The starting design was a 112-residue nanobody (VHH) directed against a c-type cytochrome from Pelagibius. All structures were computed, and every effect was inferred by comparing modelled interfaces rather than by measurement.

Target sequence: MPRKAPLLPAAFALLVALPSPGEAAGDAEKGRQIAVDHCSRCHVVPDYDPYGGIDSTPSFRLLARRDDYLERFQTFFERPPHPVVVRIPGVEPPTDDPAFVATFQIQPEQVDDIVAYAKKLHAEQ

Starting binder sequence: EVQLVESGGGLVQAGGSLRLSCVASGITGNIFEPAWYRQPPGNERDWVATIFLGETFYADSVKGRFTVSRDNAKNTLYLQMNSLEPEDTATYYCWDDFYDIWGQGTLVTVSS

Folding the sequences together gives this model.
């Protein structure tokens, strides 16, 4: 079998094909499912239980409309009250006492899935 | 146009009590989820207390002494501070993440 690849054209195509940081991260459908499973107790999630959530808590749609939505979703686990109920490896909780509120754990790549869902919601505006 | 206004701070002797209020105005609908923070002189702002899902949460340094509560009809968050210690001396703030706004703060000074 020939071992020589077209080196020069492949090198240019490789440089042009370099992915942008962060654009390929996350799966929006997985992100929606995480939002339904864990976030819908407080946040209204589109096309799921429109009578759910808490009146004092902004919906996912309202959050996704913000100009700074991307940073907010990328760092949601650091934004009160989330540190009390969301556990992510490497994020310190604000208190050592057990809460009577159920906690849940997500992995860092699942944050990327939530962000992908938020991008989809933002684009649908 | 969204404002958070803290009040109720002052000078109190160690072992005393104060009740702080944070009143919101100009909010969107009923969206209001603030938390209490404090900034001791020369230090960073530290989280103090939050209400979430009807449950109260406290920093370790204030557990058993402070009680957070809210009145949704008045868009007001309260902090009852008992058994105050000189280490509780700070400017107390409320902050709401959705509006990304701090109140101006209310100073609490606890003398020995």
């Amino acid at each position: 079998m020939p071992r020589k690849a077209p080196l020069l054209p492949a090198a240019f195509a490789l440089l042009v094909a370099l992915p942008s940081p962060g654009e390929a991260a996350g799966d929006a459908e997985k992100g929606r499912q995480i939002a339904v499973d864990h976030c819908s107790r407080c946040h209204v999630v589109p096309d799921y239980d429109p009578y759910g959530g808490i009146d004092s808590t902004p919906s996912f749609r309202l959050l996704a409309r913000r100009d700074d939505y991307l940073e907010r979703f990328q760092t949601f686990f650091e934004r009160p009250p989330h540190p009390v109920v969301v556990r992510i490896p490497g994020v310190e909780p604000p208190t050592d006492d057990p809460a009577f509120v159920a906690t849940f754990q997500i992995q860092p790549e699942q944050v990327d899935d939530i962000v992908a869902y938020a991008k989809k919601l933002h684009a649908e505006q | 146009e969204v404002q958070l206004v803290e009040s109720g701070g002052g000078l109190v002797q160690a072992g005393g009590s104060l009740r702080l209020s944070c009143v919101a105005s100009g909010i969107t609908g009923n969206i209001f989820e603030p938390a209490w923070y404090r900034q001791p002189p020369g230090n960073e702002r530290d989280w103090v207390a939050t209400i979430f899902l009807g449950e109260t949460f406290y920093a370790d340094s204030v557990k058993g002494r402070f009680t957070v509560s809210r009145d949704n009809a008045k868009n007001t968050l309260y902090l009852q501070m008992n058994s105050l210690e000189p280490e509780d001396t700070a400017t107390y703030y409320c902050w709401d993440d959705f509006y990304d706004i701090w109140g101006q703060g209310t100073l609490v000074t606890v003398s020995s």

Residues are numbered sequentially along each chain, not by an antibody scheme. The binder's CDR1 lay along the target loop from D55 to P58, while CDR2 covered a largely nonpolar surface including target C42, P81, V84, V85, F100 and V101. CDR3 reached target L62, L63, R66, R72 and R79, and the framework touched target T95 and D97. Each candidate carried one binder substitution and was compared with the incumbent, the best design up to that point.

Once D100→K in CDR3 was considered, binding was expected to decrease relative to the starting design. The aspartate had only grazed target R72, and with lysine the complex could not be modelled reliably. A positive charge was probably unwelcome beside this arginine.

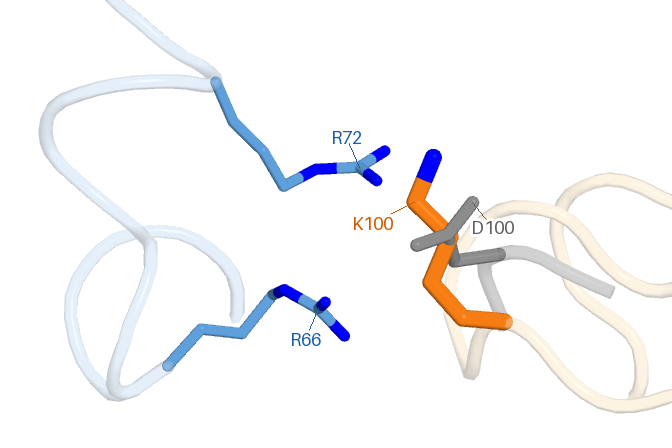
D100→K near target R66 and R72, with the old side chain in gray, the new one in orange and target residues in blue. Dashes in these pictures mark polar contacts in a single prediction; the text counts only contacts that most of the models share.

With E33→Q in CDR1, the binder was predicted to hold the target less avidly. Glutamine kept the glutamate's hydrogen bonds to target S56 and T57 and added one to the S56 backbone, so the local contacts did not explain the decline. Elsewhere, binder F98 lost its side-chain contact with target R66.

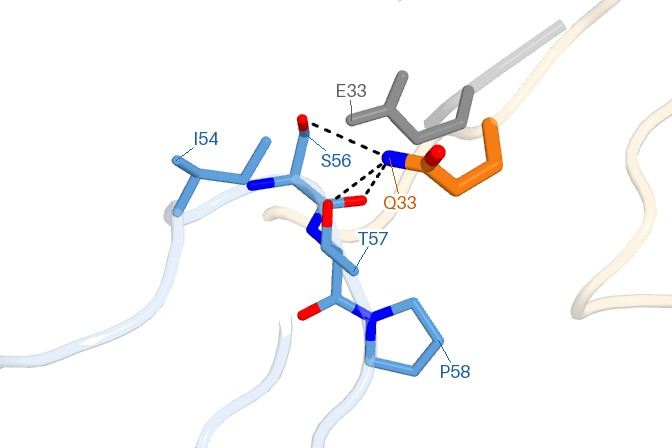
E33→Q beside target S56, T57 and P58.

Y58→N in CDR2 was flagged as a possible affinity gain and became the incumbent. Both residues hydrogen-bonded to target T95 through their backbone. Nearby, binder D60 gained a hydrogen bond to the backbone of target D96, although a few contacts elsewhere lapsed. The smaller side chain may have let this edge of the binder settle better against the acidic loop.

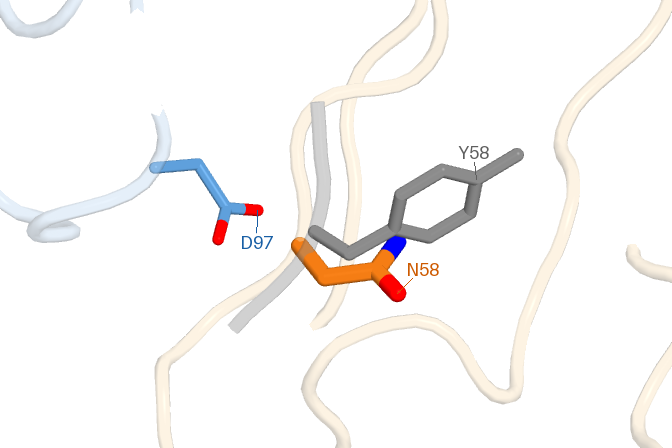
Y58→N beside target D97.

With F98→D in CDR3, the binder appeared in the model to bind far less tightly. Phenylalanine had rested against target P58, L62 and L63, with a backbone hydrogen bond to R66; aspartate yielded no dependable placement. A small, charged group was presumably a poor substitute for a ring on this hydrophobic patch.

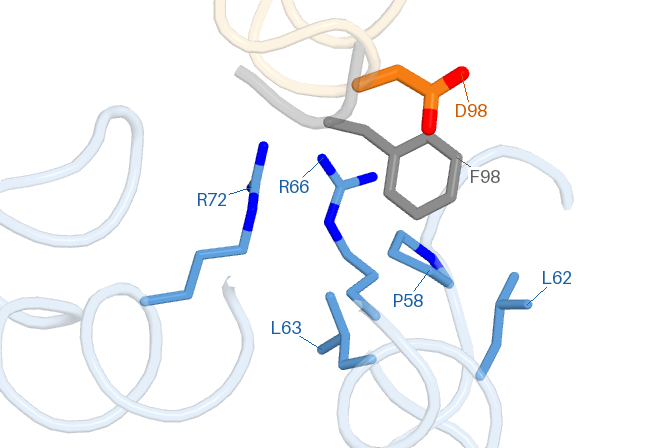
F98→D among target P58, L62, L63, R66 and R72.

Affinity was expected to fall with I31→L in CDR1. Leucine touched target P58 just as isoleucine had, and binder N30 and F57 even gained contacts. The contacts offered no explanation, though isoleucine's branching may have fitted the site better.

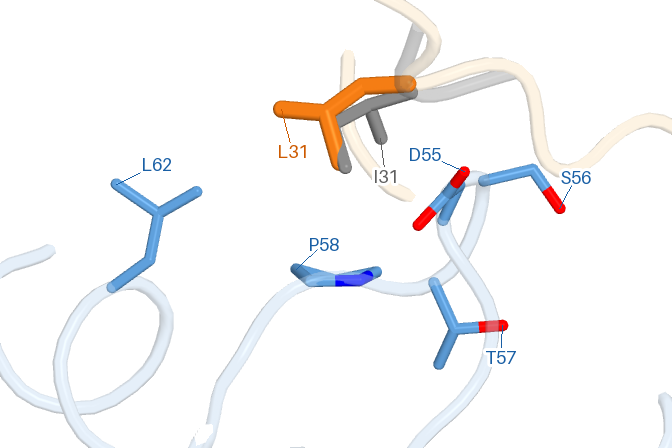
I31→L beside target P58 and its neighbours.

With E33→Q, now in the N58 background, the binder was predicted to bind about as well as the incumbent, which was retained. Glutamine kept a hydrogen bond to target T57, exchanged the backbone bond there for one to the S56 backbone, and touched P58. In neither background had simply removing the charge helped.

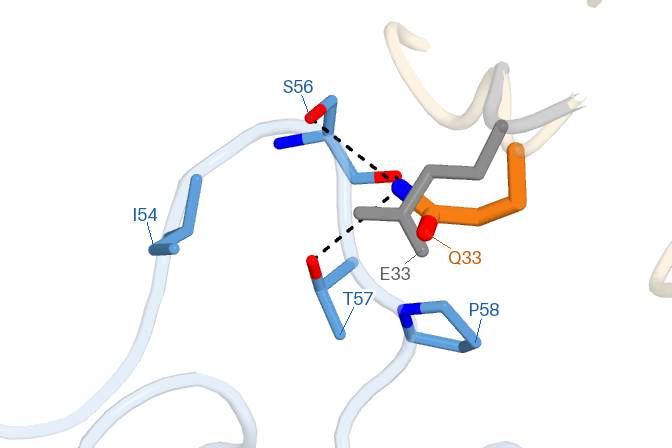
E33→Q in the N58 background, near target S56, T57 and P58.

I31→D was flagged as a potentially large affinity loss. Where isoleucine had leaned on target P58, aspartate left the binder's position uncertain. It offered little nonpolar surface to the proline and may also have been repelled by target D55.

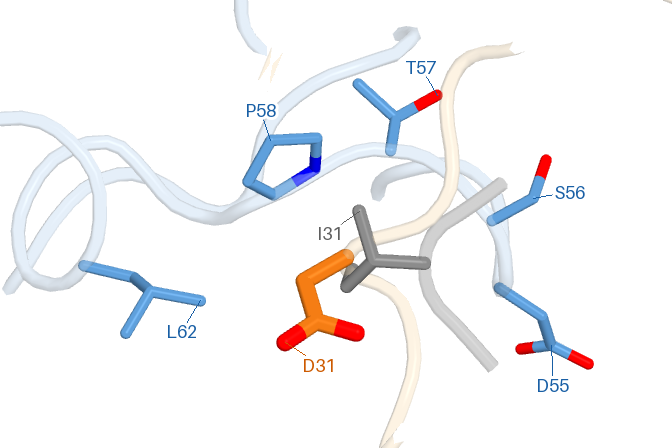
I31→D near target D55, P58 and L62.

With E33→N, modelled binding appeared tighter, and the substitution was carried forward. Glutamate had engaged both target S56 and T57, whereas asparagine concentrated on S56, hydrogen-bonding to its side chain and backbone. Since glutamine had brought no benefit, the shorter reach of this amide probably mattered more than neutrality alone.

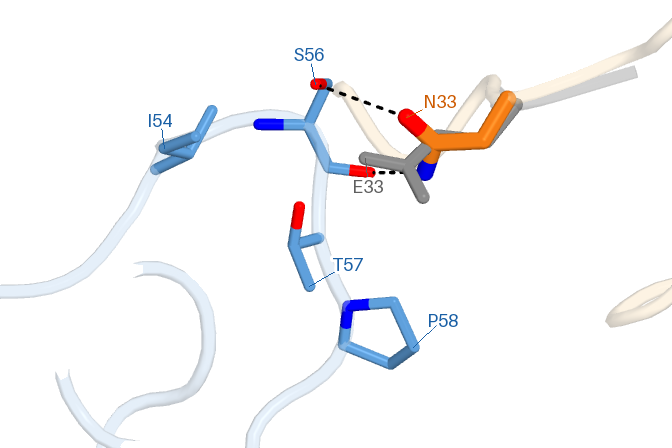
E33→N beside target S56 and T57.

Binding was expected to drop sharply with F98→L. The phenylalanine's contacts with target P58, L62 and L63 gave way to a complex that could not be predicted with confidence. Together with the aspartate result, this suggested that the patch needed the size or flatness of a ring as well as hydrophobicity.

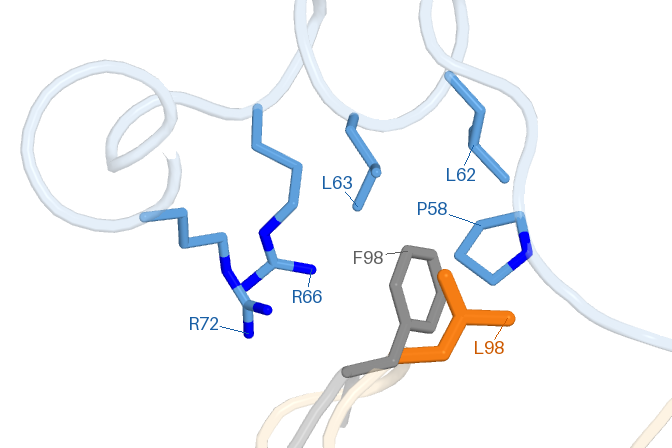
F98→L among target P58, L62, L63 and R66.

With D100→E, the binder was predicted to bind more avidly, and this candidate became the incumbent. One additional methylene turned a marginal contact with target R72 into a salt bridge, apparently outweighing the proximity of the like-charged target D68. Binder L53 and E55 also gained contacts, while binder W95 lost touch with target P80. The contrast with lysine pointed to a preference for an acid of sufficient length.

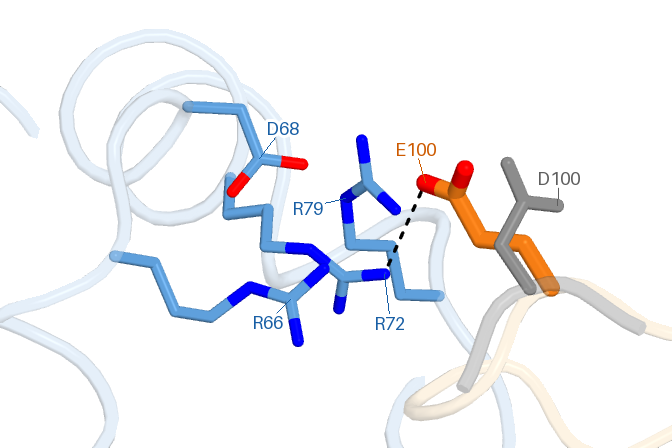
D100→E near target R66, D68, R72 and R79.

The reversion N58→Y was flagged for a large predicted loss of affinity. Asparagine's backbone had by then bonded to both target T95 and D97, but tyrosine scarcely reached either. This agreed with the earlier comparison and suggested that the bulky ring hindered close approach of the main chain.

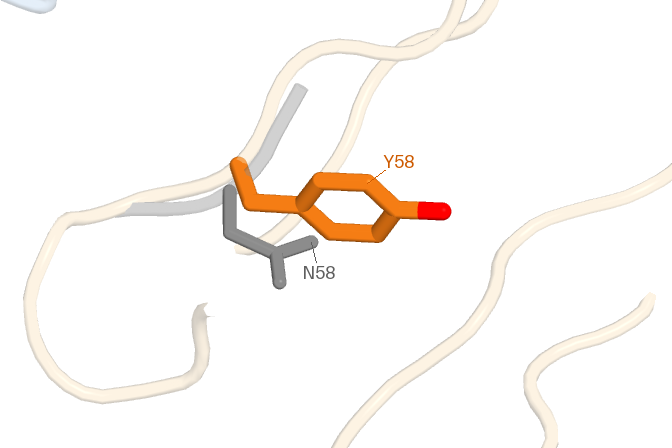
N58→Y, with the old binder superimposed on the new pose.

With E55→M in CDR2, computed binding appeared much weaker. Methionine still lay against target F100 and V101 but could not reproduce the glutamate's hydrogen bonds to their backbone. Binder N30 also lost some contact with target D55. Despite the hydrophobic neighbours, this position seemed to need a polar tip.

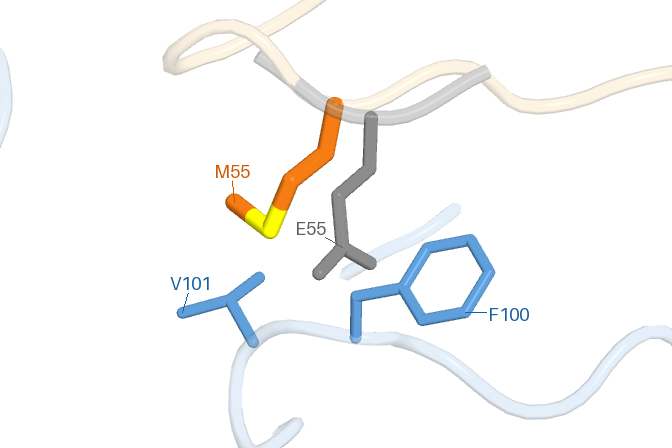
E55→M against target F100 and V101.

N30→L in CDR1 was expected to reduce binding substantially. Asparagine had hydrogen-bonded to target D55, and the leucine variant gave no trustworthy arrangement of the two chains. Leucine is similar in size but has no side-chain donor, which likely left the carboxylate without a partner.

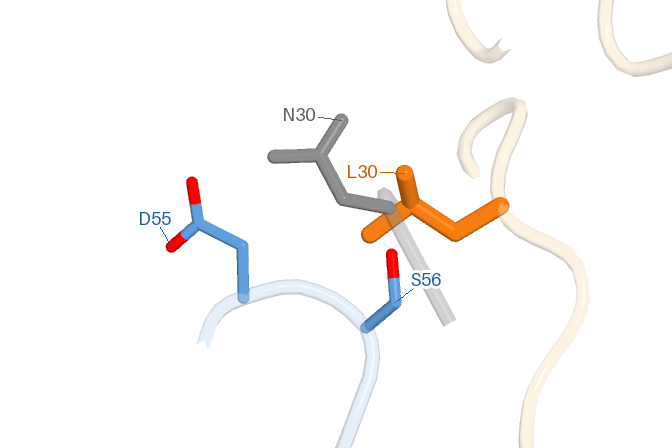
N30→L beside target D55 and S56.

With F52→G in CDR2, the binder was predicted to bind far less avidly. The ring had bridged target C42, P81, V85 and V101, whereas glycine merely brushed C42 and I54. The binder shifted, losing the bonds from its N33 to target S56 and the contact of its W47 with target P94. A few new contacts did not compensate, suggesting that the ring helped to anchor the whole pose.

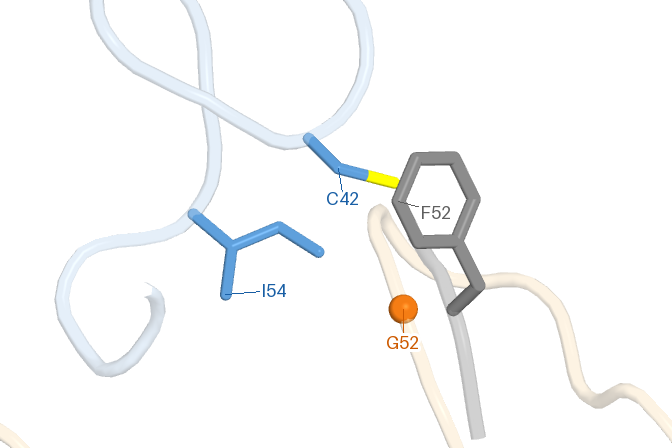
F52→G near target C42 and I54, with the old binder superimposed on the new pose.

E55→F was flagged as a possible steep loss of affinity. Like methionine, phenylalanine retained contact with target F100 and V101 but forfeited both backbone hydrogen bonds. The shared result strengthened the inference that those bonds mattered more than added hydrophobic bulk.

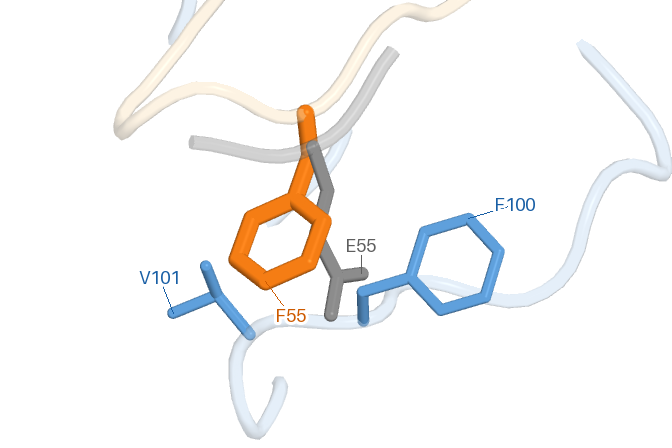
E55→F against target F100 and V101.

With F52→Y, the binder appeared in the model to bind about as tightly as before, and the incumbent stood. Tyrosine met the same target residues, C42, P81, V85 and V101. The site seemed to accommodate a hydroxyl without profiting from it, provided the ring remained.

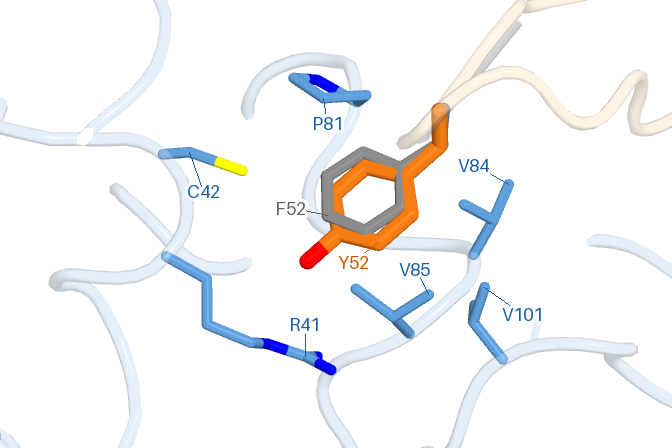
F52→Y among target C42, P81, V85 and V101.

Once D97→E in CDR3 was considered, binding was expected to decrease markedly. Glutamate preserved the salt bridges with target R72 and R79 but lost the contact with target P80. Further away, binder L53 left target C42, and binder E55 lost its bonds to the backbone of target F100 and V101. The longer side chain may have kept its charge pairing at the cost of the fit of CDR2.

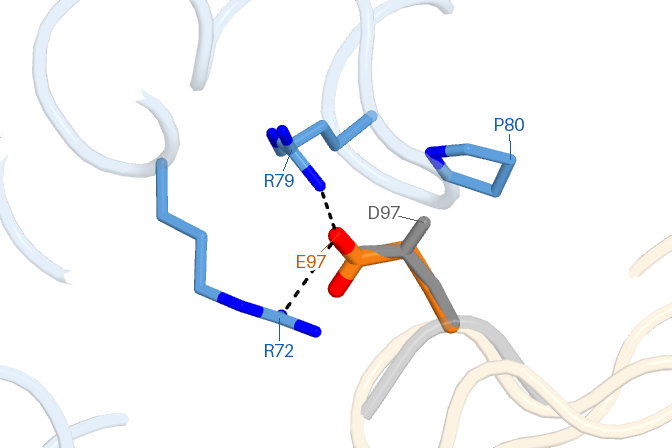
D97→E beside target R72, R79 and P80.

The best design overall was therefore E33→N/Y58→N/D100→E, which had a confidently modelled interface and was predicted to bind far better than the starting design.

Final binder sequence: EVQLVESGGGLVQAGGSLRLSCVASGITGNIFNPAWYRQPPGNERDWVATIFLGETFNADSVKGRFTVSRDNAKNTLYLQMNSLEPEDTATYYCWDDFYEIWGQGTLVTVSS

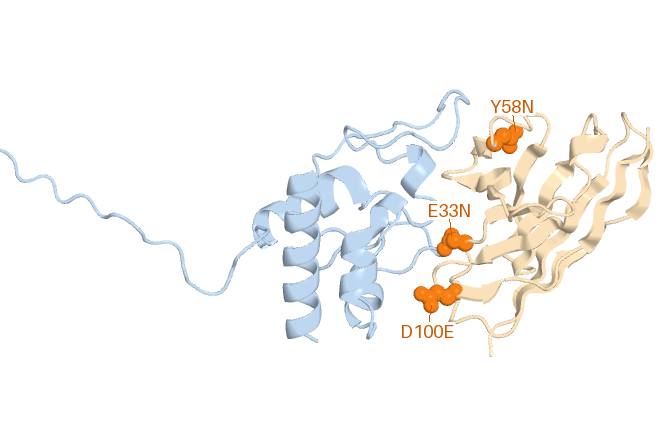
The final complex, with the target in pale blue, the binder in pale orange and the substituted side chains as orange spheres.

Overall, the predictions favored a binder with aromatic anchors and polar side chains of well-matched length. The anchors were phenylalanine at binder position 98, against target P58, L62 and L63, and phenylalanine or tyrosine at 52, against target C42, P81, V85 and V101, supported by isoleucine at 31 on target P58. Asparagine was preferred at binder positions 30 and 33, facing target D55 and S56, and at 58, where the main chain met target T95 and D97. Acids suited three binder positions: glutamate at 55 for the backbone of target F100 and V101, aspartate at 97 for target R72 and R79, and the longer glutamate at 100 for target R72. The models argued against shrinking either anchor, placing an acid at 31 or 98, making 30 or 55 hydrophobic, restoring tyrosine at 58, or putting lysine at 100. Even conservative exchanges, leucine at 31 and especially glutamate at 97, were predicted to weaken binding.